# Exploring a minibinder interface with a DjlA domain protein

The target is a co-chaperone DjlA N-terminal domain-containing protein from Planctomycetota.

Target sequence: MRGLQQRKFFNELEDAIVDRLHADARSEGARDDLARQTGISDASLLSELTELGFTTRTLIALRLIPLVLVAWADHRVDTGERQAVLDAASKLGIRPESEAYMMLDHWLREVPPRESVDAWKRYMRDAMGRLSQRARVKLASFFRAQMTAIAKASGGQFGFGKVSGKERQVIDGFMNTLCH

Starting binder: DEEEERLIRILQRLVPALERAARERASSSSFSPNFFSLFFAAFYIIKHSESSSNPEIKRLRRRLVDLLEEILE

Folding the sequences together gives this model.
Amino acid sequence: MRGLQQRKFFNELEDAIVDRLHADARSEGARDDLARQTGISDASLLSELTELGFTTRTLIALRLIPLVLVAWADHRVDTGERQAVLDAASKLGIRPESEAYMMLDHWLREVPPRESVDAWKRYMRDAMGRLSQRARVKLASFFRAQMTAIAKASGGQFGFGKVSGKERQVIDGFMNTLCH
Amino acid sequence: DEEEERLIRILQRLVPALERAARERASSSSFSPNFFSLFFAAFYIIKHSESSSNPEIKRLRRRLVDLLEEILE
Repeated sequence: MRGLQQRKFFNELEDAIVDRLHADARSEGARDDLARQTGISDASLLSELTELGFTTRTLIALRLIPLVLVAWADHRVDTGERQAVLDAASKLGIRPESEAYMMLDHWLREVPPRESVDAWKRYMRDAMGRLSQRARVKLASFFRAQMTAIAKASGGQFGFGKVSGKERQVIDGFMNTLCH
Repeated sequence: DEEEERLIRILQRLVPALERAARERASSSSFSPNFFSLFFAAFYIIKHSESSSNPEIKRLRRRLVDLLEEILE
């Protein structure tokens, strides 16, 4: 039961994000939150985006999944690693009081379902497929920089400033998915 | 239809938002902190509208992709 509901949530993120989030899209402050995250100042555009279900929560899921995958490269995240990853995420702009920080904290204790990760990969591959190879490489390097920062923070096999072999394999596999 | 007219309005408003981002990128050597979120906002609408065969929607989607390419340069 519980696993089915979690899988359903992430499958809905891929297939029809809009329907699940409509109530949240009309909440007080949803437009302000989206403006802060996107830098968009056009109030009509922000209102239309939120009415279609594009919200800060959507951005949170798209941003966090690659970071969480790196943290779970060794198939475990202990308390010390979790705190180190949360500290690194704060330096990347994920503030401790934010919904993104709380979601990251949750996923560092309970790995996202495989179906949700696969749905994320399909979404990103489709989005990247609409770009030239040069643009895909540029965007992928942006993801690589953030994933590498998380890998170094988690301590890997050797601690400070090191990326473990398993973390490197996760990052390289992710880059291959994005650059195809 | 009415959904397509709505999509056209959204896409039309996204164009100047991305044009501003491209100008800011060109006058700076770094990405703005908001780039990632703006990128995903654009692709969310591109994907939301992908089933439409409306020629104006197709043109605007192509324009958005071109702007994203420019920003990533």

Every structure and binding effect described here is a computational prediction rather than a measurement.

## Round 1

Q: Binder Leu38 rests against target Ile40, and the binder's terminal Glu73 forms a salt bridge with target Arg134. What do L38M and E73H do?

A: The design ranks about level, so the parent sequence stays. Met38 still meets target Ile40, and His73 hydrogen-bonds to target Arg134, suggesting an even exchange of contacts.

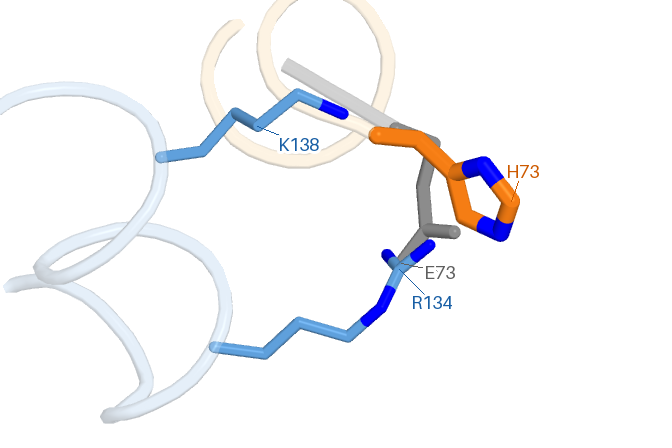
E73H beside target Arg134 and Lys138, with the old side chain gray, the new one orange and target residues blue. Dashes in these pictures mark polar contacts in a single prediction; a bond that most other predictions lack is treated as absent in the text.

## Round 2

Q: In the binder's first helix, Arg13 pairs with target Asp42; in its second, Leu38 touches target Ile40. How do R13E and L38Y fare?

A: They rank far lower and are dropped. No reliable pose emerges, though glutamate may repel target Asp42 and tyrosine may crowd the interface.

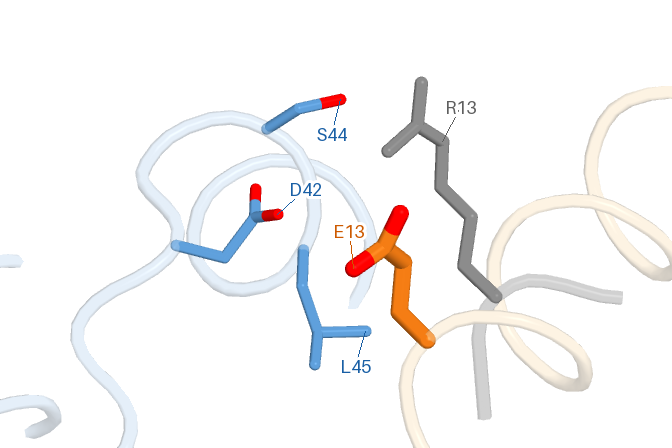
R13E near target Asp42, Ser44 and Leu45.

## Round 3

Q: Binder Arg20 grazes target Ser41, while Leu72, in the binder's third helix, nestles among target Leu131, Ala135, Lys138 and Leu139. What follows from R20I and L72P?

A: By the model, this variant is far less likely to bind, and it is discarded. Its placement is uncertain; proline plausibly disturbs the helix end and sacrifices leucine's packing.

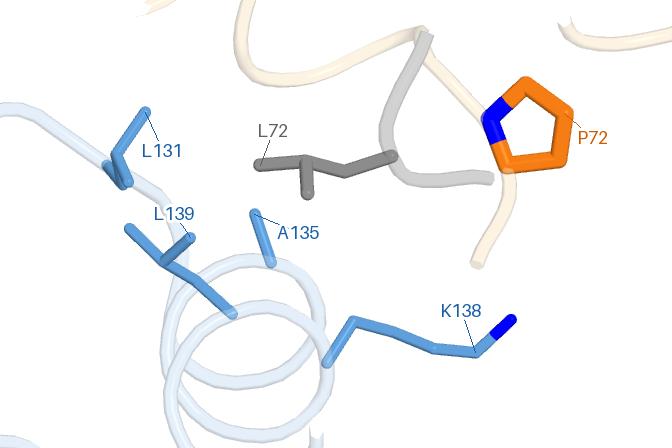
L72P overlaid on the earlier pose, near target Leu131, Ala135 and Leu139.

## Round 4

Q: On the binder's second helix, Phe36 contacts target Arg63, Phe142 and Phe143, and Ala41 meets target Phe54. Where do F36N and A41F rank?

A: Lower, so neither is kept. Phe41 reaches more hydrophobic target residues, including Leu34 and Leu49, but Asn36 only skims target Leu92 and Phe142, and binder Asn34 loses its hydrogen bonds to the target backbone. These losses may outweigh the added packing.

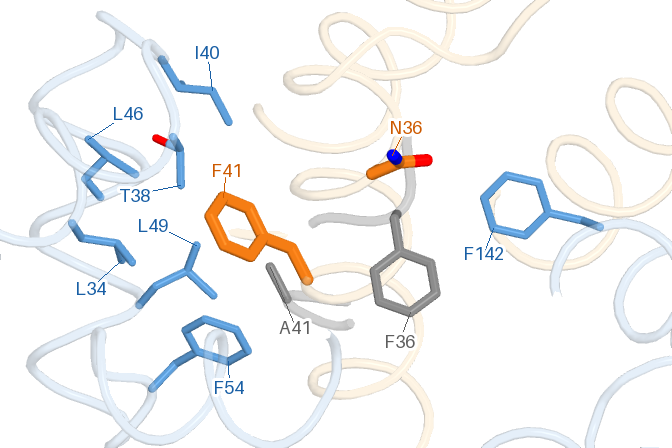
A41F and F36N with target Leu34, Leu49, Phe54 and Phe142.

## Round 5

Q: With binder Phe36 and Ala41 still against those target phenylalanines, what about F36Y and A41Q?

A: The result is a far poorer predicted binder and is set aside. There is no dependable pose to inspect, but burying polar groups against hydrophobic surfaces could be costly.

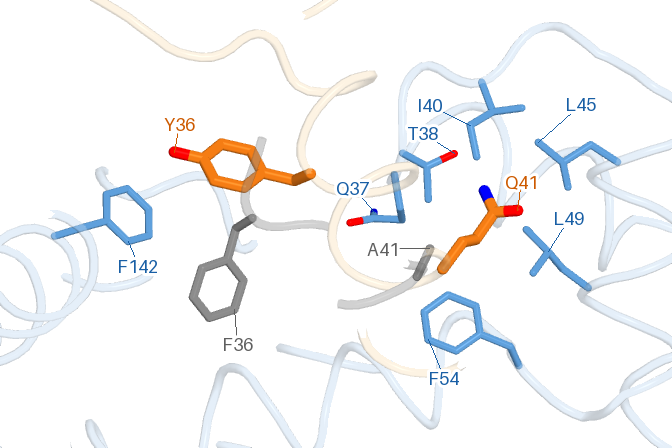
F36Y and A41Q overlaid on the earlier pose, near target Leu49, Phe54 and Phe142.

## Round 6

Q: Suppose F36L replaces the ring facing target Arg63, Phe142 and Phe143, while E73Q neutralizes the partner of target Arg134. What happens?

A: The pair is expected to enhance affinity and enters the parent sequence. Leu36 retains both target phenylalanines but leaves Arg63. Gln73 loses the salt bridge while its backbone still bonds to target Lys138. A smaller hydrophobic residue may fit position 36 better, although the two effects cannot be separated.

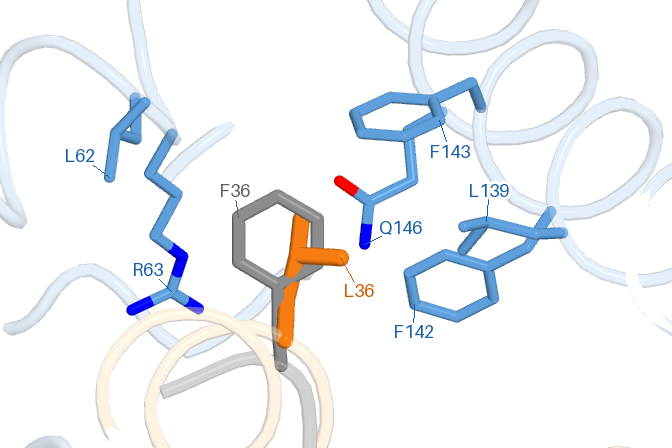
F36L beside target Arg63, Phe142 and Phe143.

## Round 7

Q: Binder Phe40 sits among target Leu59, Leu62, Arg63, Tyr123 and Met124, and binder Leu38 touches target Ile40. What comes of L38M and F40V?

A: They are far inferior by the score and are rejected. The binder shifts, leaving Met38 without a stable partner and Val40 against target Ser98, Glu99 and Met102. Since L38M is tolerated in round 1, the likelier cause is that valine underfills phenylalanine's pocket.

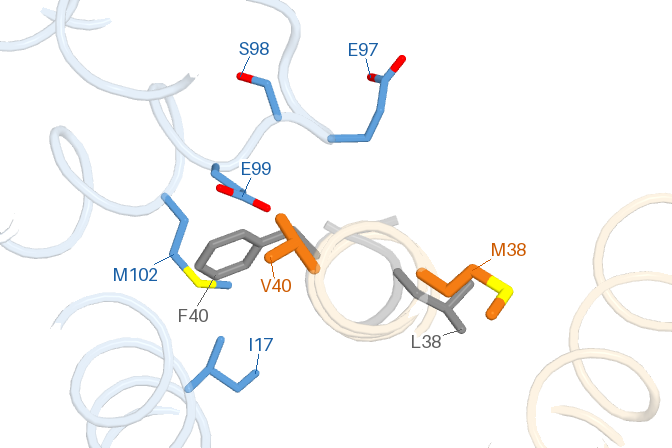
F40V and L38M near target Ser98, Glu99 and Met102, with the old binder overlaid on the new pose.

## Round 8

Q: Binder Arg13 pairs with target Asp42, binder Asn34 bonds to the backbone of target Arg36 and Gln37, and binder Phe31 and Leu36 touch target Phe142. How do R13P, F31I, N34G and L36F compare?

A: They rank lower, leaving the parent sequence intact. Ile31 and Phe36 both contact target Phe142, but the salt bridge and those hydrogen bonds disappear. Proline and glycine may also destabilize their helices.

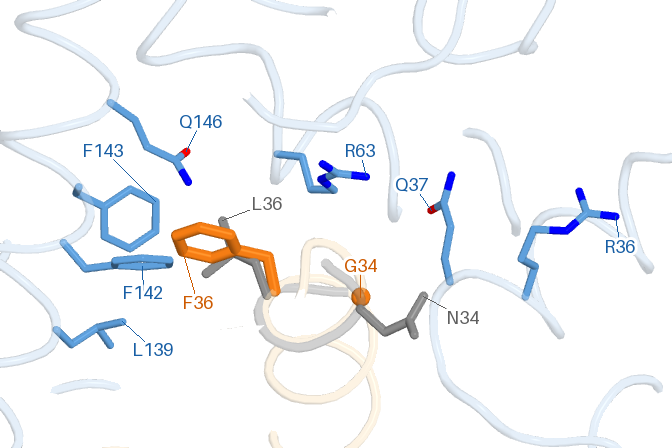
L36F and N34G with target Arg36, Gln37, Phe142 and Phe143.

## Round 9

Q: Along the binder's second helix, Asn34 and Ser37 bond to target Gln37's backbone, Ala42 has no lasting partner, and Phe43 meets target Tyr123, Ala127 and Arg130. What do N34Q, S37N, A42V and F43M yield?

A: A better predicted binder, which becomes the parent sequence. Asn37 adds a hydrogen bond to target Gln37, Gln34 keeps one to target Arg36's backbone, and Met43 trades target Tyr123 for Leu131. Val42 remains unengaged. Asparagine's amide and methionine's flexibility may improve the fit, but neither is tested alone.

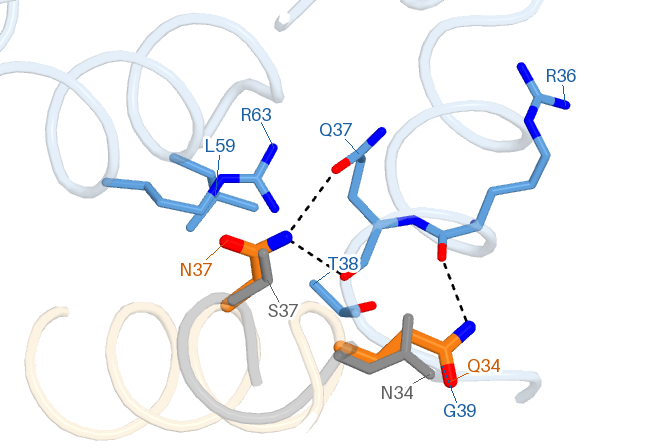
S37N and N34Q beside target Arg36, Gln37 and Thr38.

## Round 10

Q: Phe31, in a binder loop, lies against target Lys138 and Phe142, and binder Leu36 also touches that Phe142. What is the effect of F31I and L36V?

A: The design ranks higher, and both mutations carry forward. Ile31 adds target Leu139, Val36 meets target Phe142 and Phe143, and binder Asn37 gains a hydrogen bond to target Arg63. Compact side chains probably let this region settle more snugly.

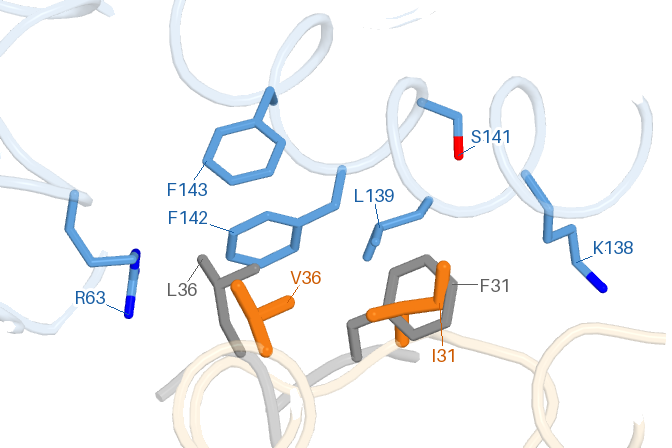
F31I and L36V with target Lys138, Leu139, Phe142 and Phe143.

## Round 11

Q: Binder Arg13 pairs with target Asp42, and Gln34 bonds to target Arg36. Binder Phe39 spans target Ala127, Met128, Leu131 and Leu139, while Ser51 hardly reaches the target. What about R13K, Q34R, F39M and S51G?

A: Predicted binding is essentially unchanged, and the parent sequence stands. Lys13 bonds to target Ser44 instead, Arg34 retains packing without the hydrogen bond, and Met39 keeps only target Leu139. The contacts do not explain why these losses cost so little.

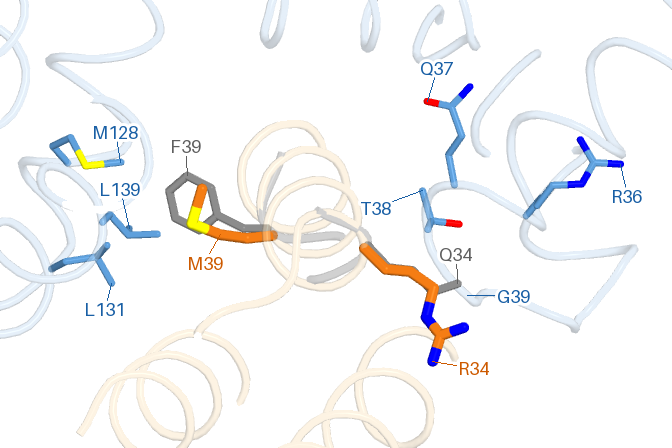
Q34R and F39M near target Arg36, Thr38, Met128 and Leu139.

## Round 12

Q: Binder Arg9 and Lys47 pair with target Glu48 and Asp126, respectively. Binder Asn37 bonds to target Gln37 and Arg63, and Leu72 touches target Ala135 and Leu139. Where do R9E, N37S, K47R and L72V lead?

A: To a design that is inferior by the score and is not retained. Both salt bridges vanish, Ser37 loses the bonds to target side chains, and Val72 no longer reaches target Leu139. Any of these could contribute.

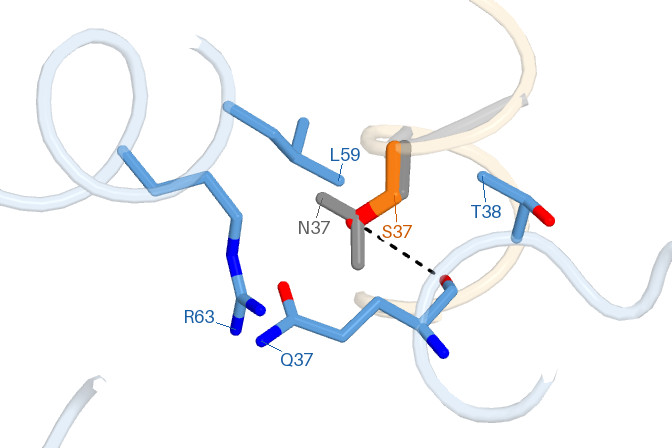
N37S beside target Gln37, Thr38, Leu59 and Arg63.

## Round 13

Q: Binder Val36 faces target Phe142 and Phe143, and binder Phe39 covers the patch around target Met128. How does the model judge V36W and F39D?

A: It finds binding far less likely, so both are dropped. With no trustworthy pose, we can only infer that tryptophan is too bulky or that charged aspartate resists burial.

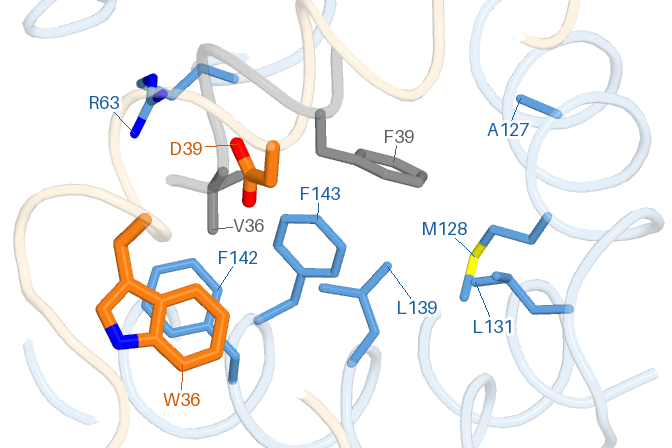
V36W and F39D with target Met128, Leu131, Phe142 and Phe143.

## Round 14

Q: Binder Ala17 brushes target Ile40, and binder Pro33 leans on target Phe142. What do A17L and P33D change?

A: The ranking hardly moves, and neither is adopted. Leu17 now presses against target Ile40, while Asp33 forms a salt bridge with target Arg63 and a hydrogen bond with target Gln146. Packing lost at binder positions 14 and 33 may offset these gains.

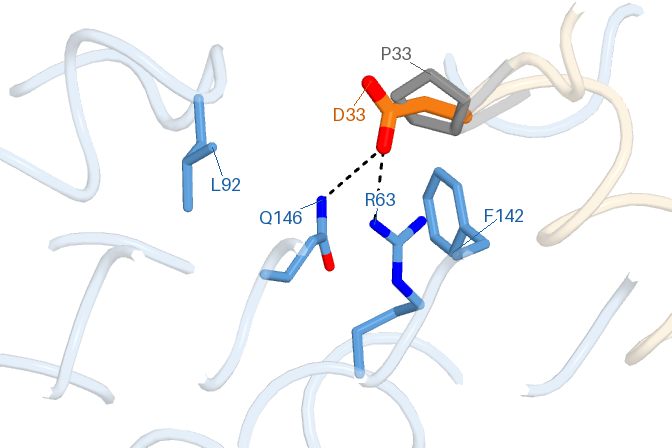
P33D near target Arg63, Phe142 and Gln146.

## Round 15

Q: Binder Phe40 fills the pocket that includes target Met124 and Phe143. Binder Lys47 pairs with target Asp126, Ser51 skims target Arg2, and Leu72 meets target Ala135 and Leu139. What results from F40I, K47R, S51A and L72F?

A: They are expected to reduce affinity greatly and are discarded. Arg47 keeps the salt bridge, Ala51 touches target Arg2, and Phe72 retains leucine's partners. Ile40, however, loses packing with target Tyr123, Met124 and Phe143. As in round 7, an underfilled pocket is a plausible cause.

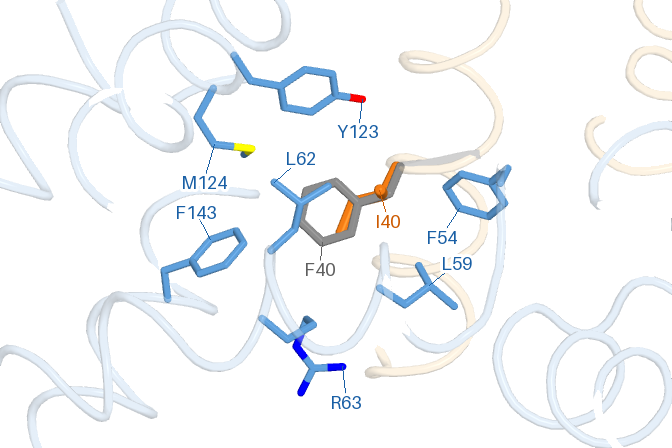
F40I among target Phe54, Leu62, Tyr123, Met124 and Phe143.

## Round 16

Q: Binder Gln34 hydrogen-bonds to target Arg36's backbone, and binder Asn37 to target Gln37 and Arg63. What if Q34D and N37D make both acidic?

A: The variant ranks far lower, and the parent sequence holds. Asp37 forms a salt bridge with target Arg63, but the bonds to target Arg36 and Gln37 are gone. Unlike an amide, a charged carboxylate cannot donate hydrogen bonds, which probably matters here.

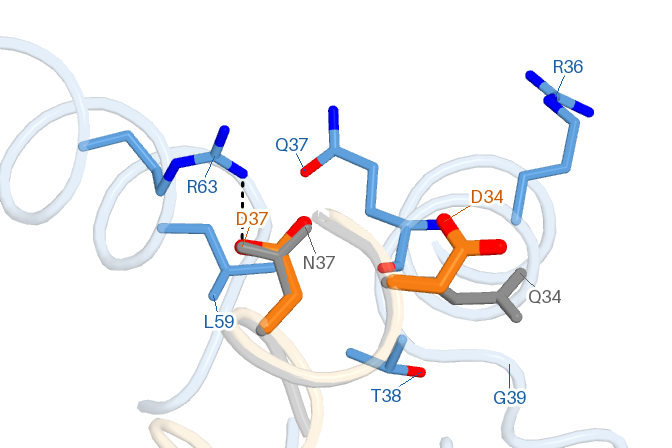
N37D and Q34D beside target Arg36, Gln37 and Arg63.

## Round 17

Q: Binder Arg6 pairs with target Glu48 and touches target Leu52, while binder Leu72 contacts target Ala135, Lys138 and Leu139. How do R6K and L72Y perform?

A: They give a far poorer predicted binder and are not kept. Lys6 switches to target Glu51, and Tyr72 loses the backbone hydrogen bond to target Lys138. Binder Asn37 also releases target Arg63. The larger ring may nudge the binder out of place, though these modest changes do not fully explain the drop.

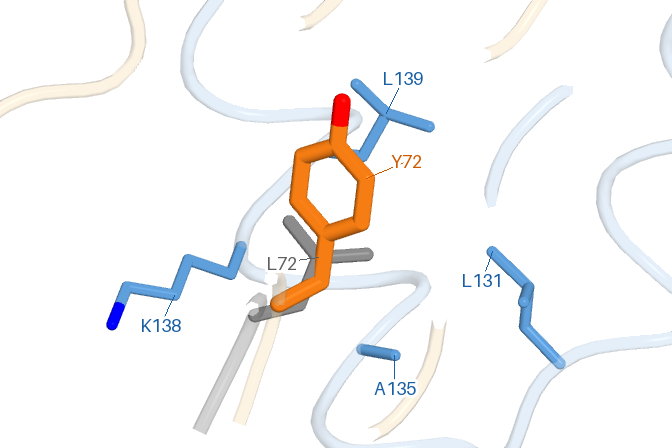
L72Y near target Ala135, Lys138 and Leu139.

## What the target wants

The best design comes from round 10 and ranks far higher than the start. It carries F31I, N34Q, F36V, S37N, A42V, F43M and E73Q, and its interface is predicted with confidence.

Final binder: DEEEERLIRILQRLVPALERAARERASSSSISPQFVNLFFAVMYIIKHSESSSNPEIKRLRRRLVDLLEEILQ

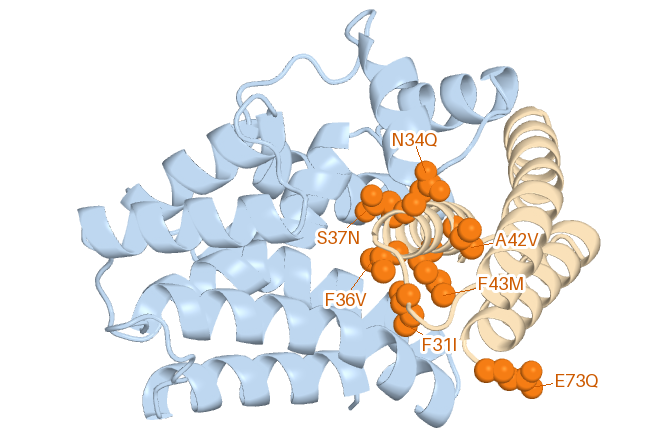
The final complex, with the target pale blue, the binder pale orange and side chains that differ from the start as orange spheres.

Because mutations always come in groups, each positional preference is an inference. The predictions favor a hydrophobic face on the binder's second helix, with a large ring at Phe40 filling the pocket around target Leu62, Tyr123 and Met124. They favor nonpolar residues at binder positions 39 and 43, and compact ones, Ile31 and Val36, against target Phe142.

Around this core, they favor hydrogen-bond donors at binder positions 34 and 37, facing target Arg36 and Gln37, and leucine at 72, against target Ala135 and Leu139. Positive side chains at binder positions 6, 9, 13 and 47 complement target Glu48, Asp42 and Asp126.

The changes to avoid in the binder, by these predictions, are shrinking Phe40, making position 36 bulky or polar, replacing Leu72, putting proline at 13, and placing acids at 9, 13, 34, 37 or 39.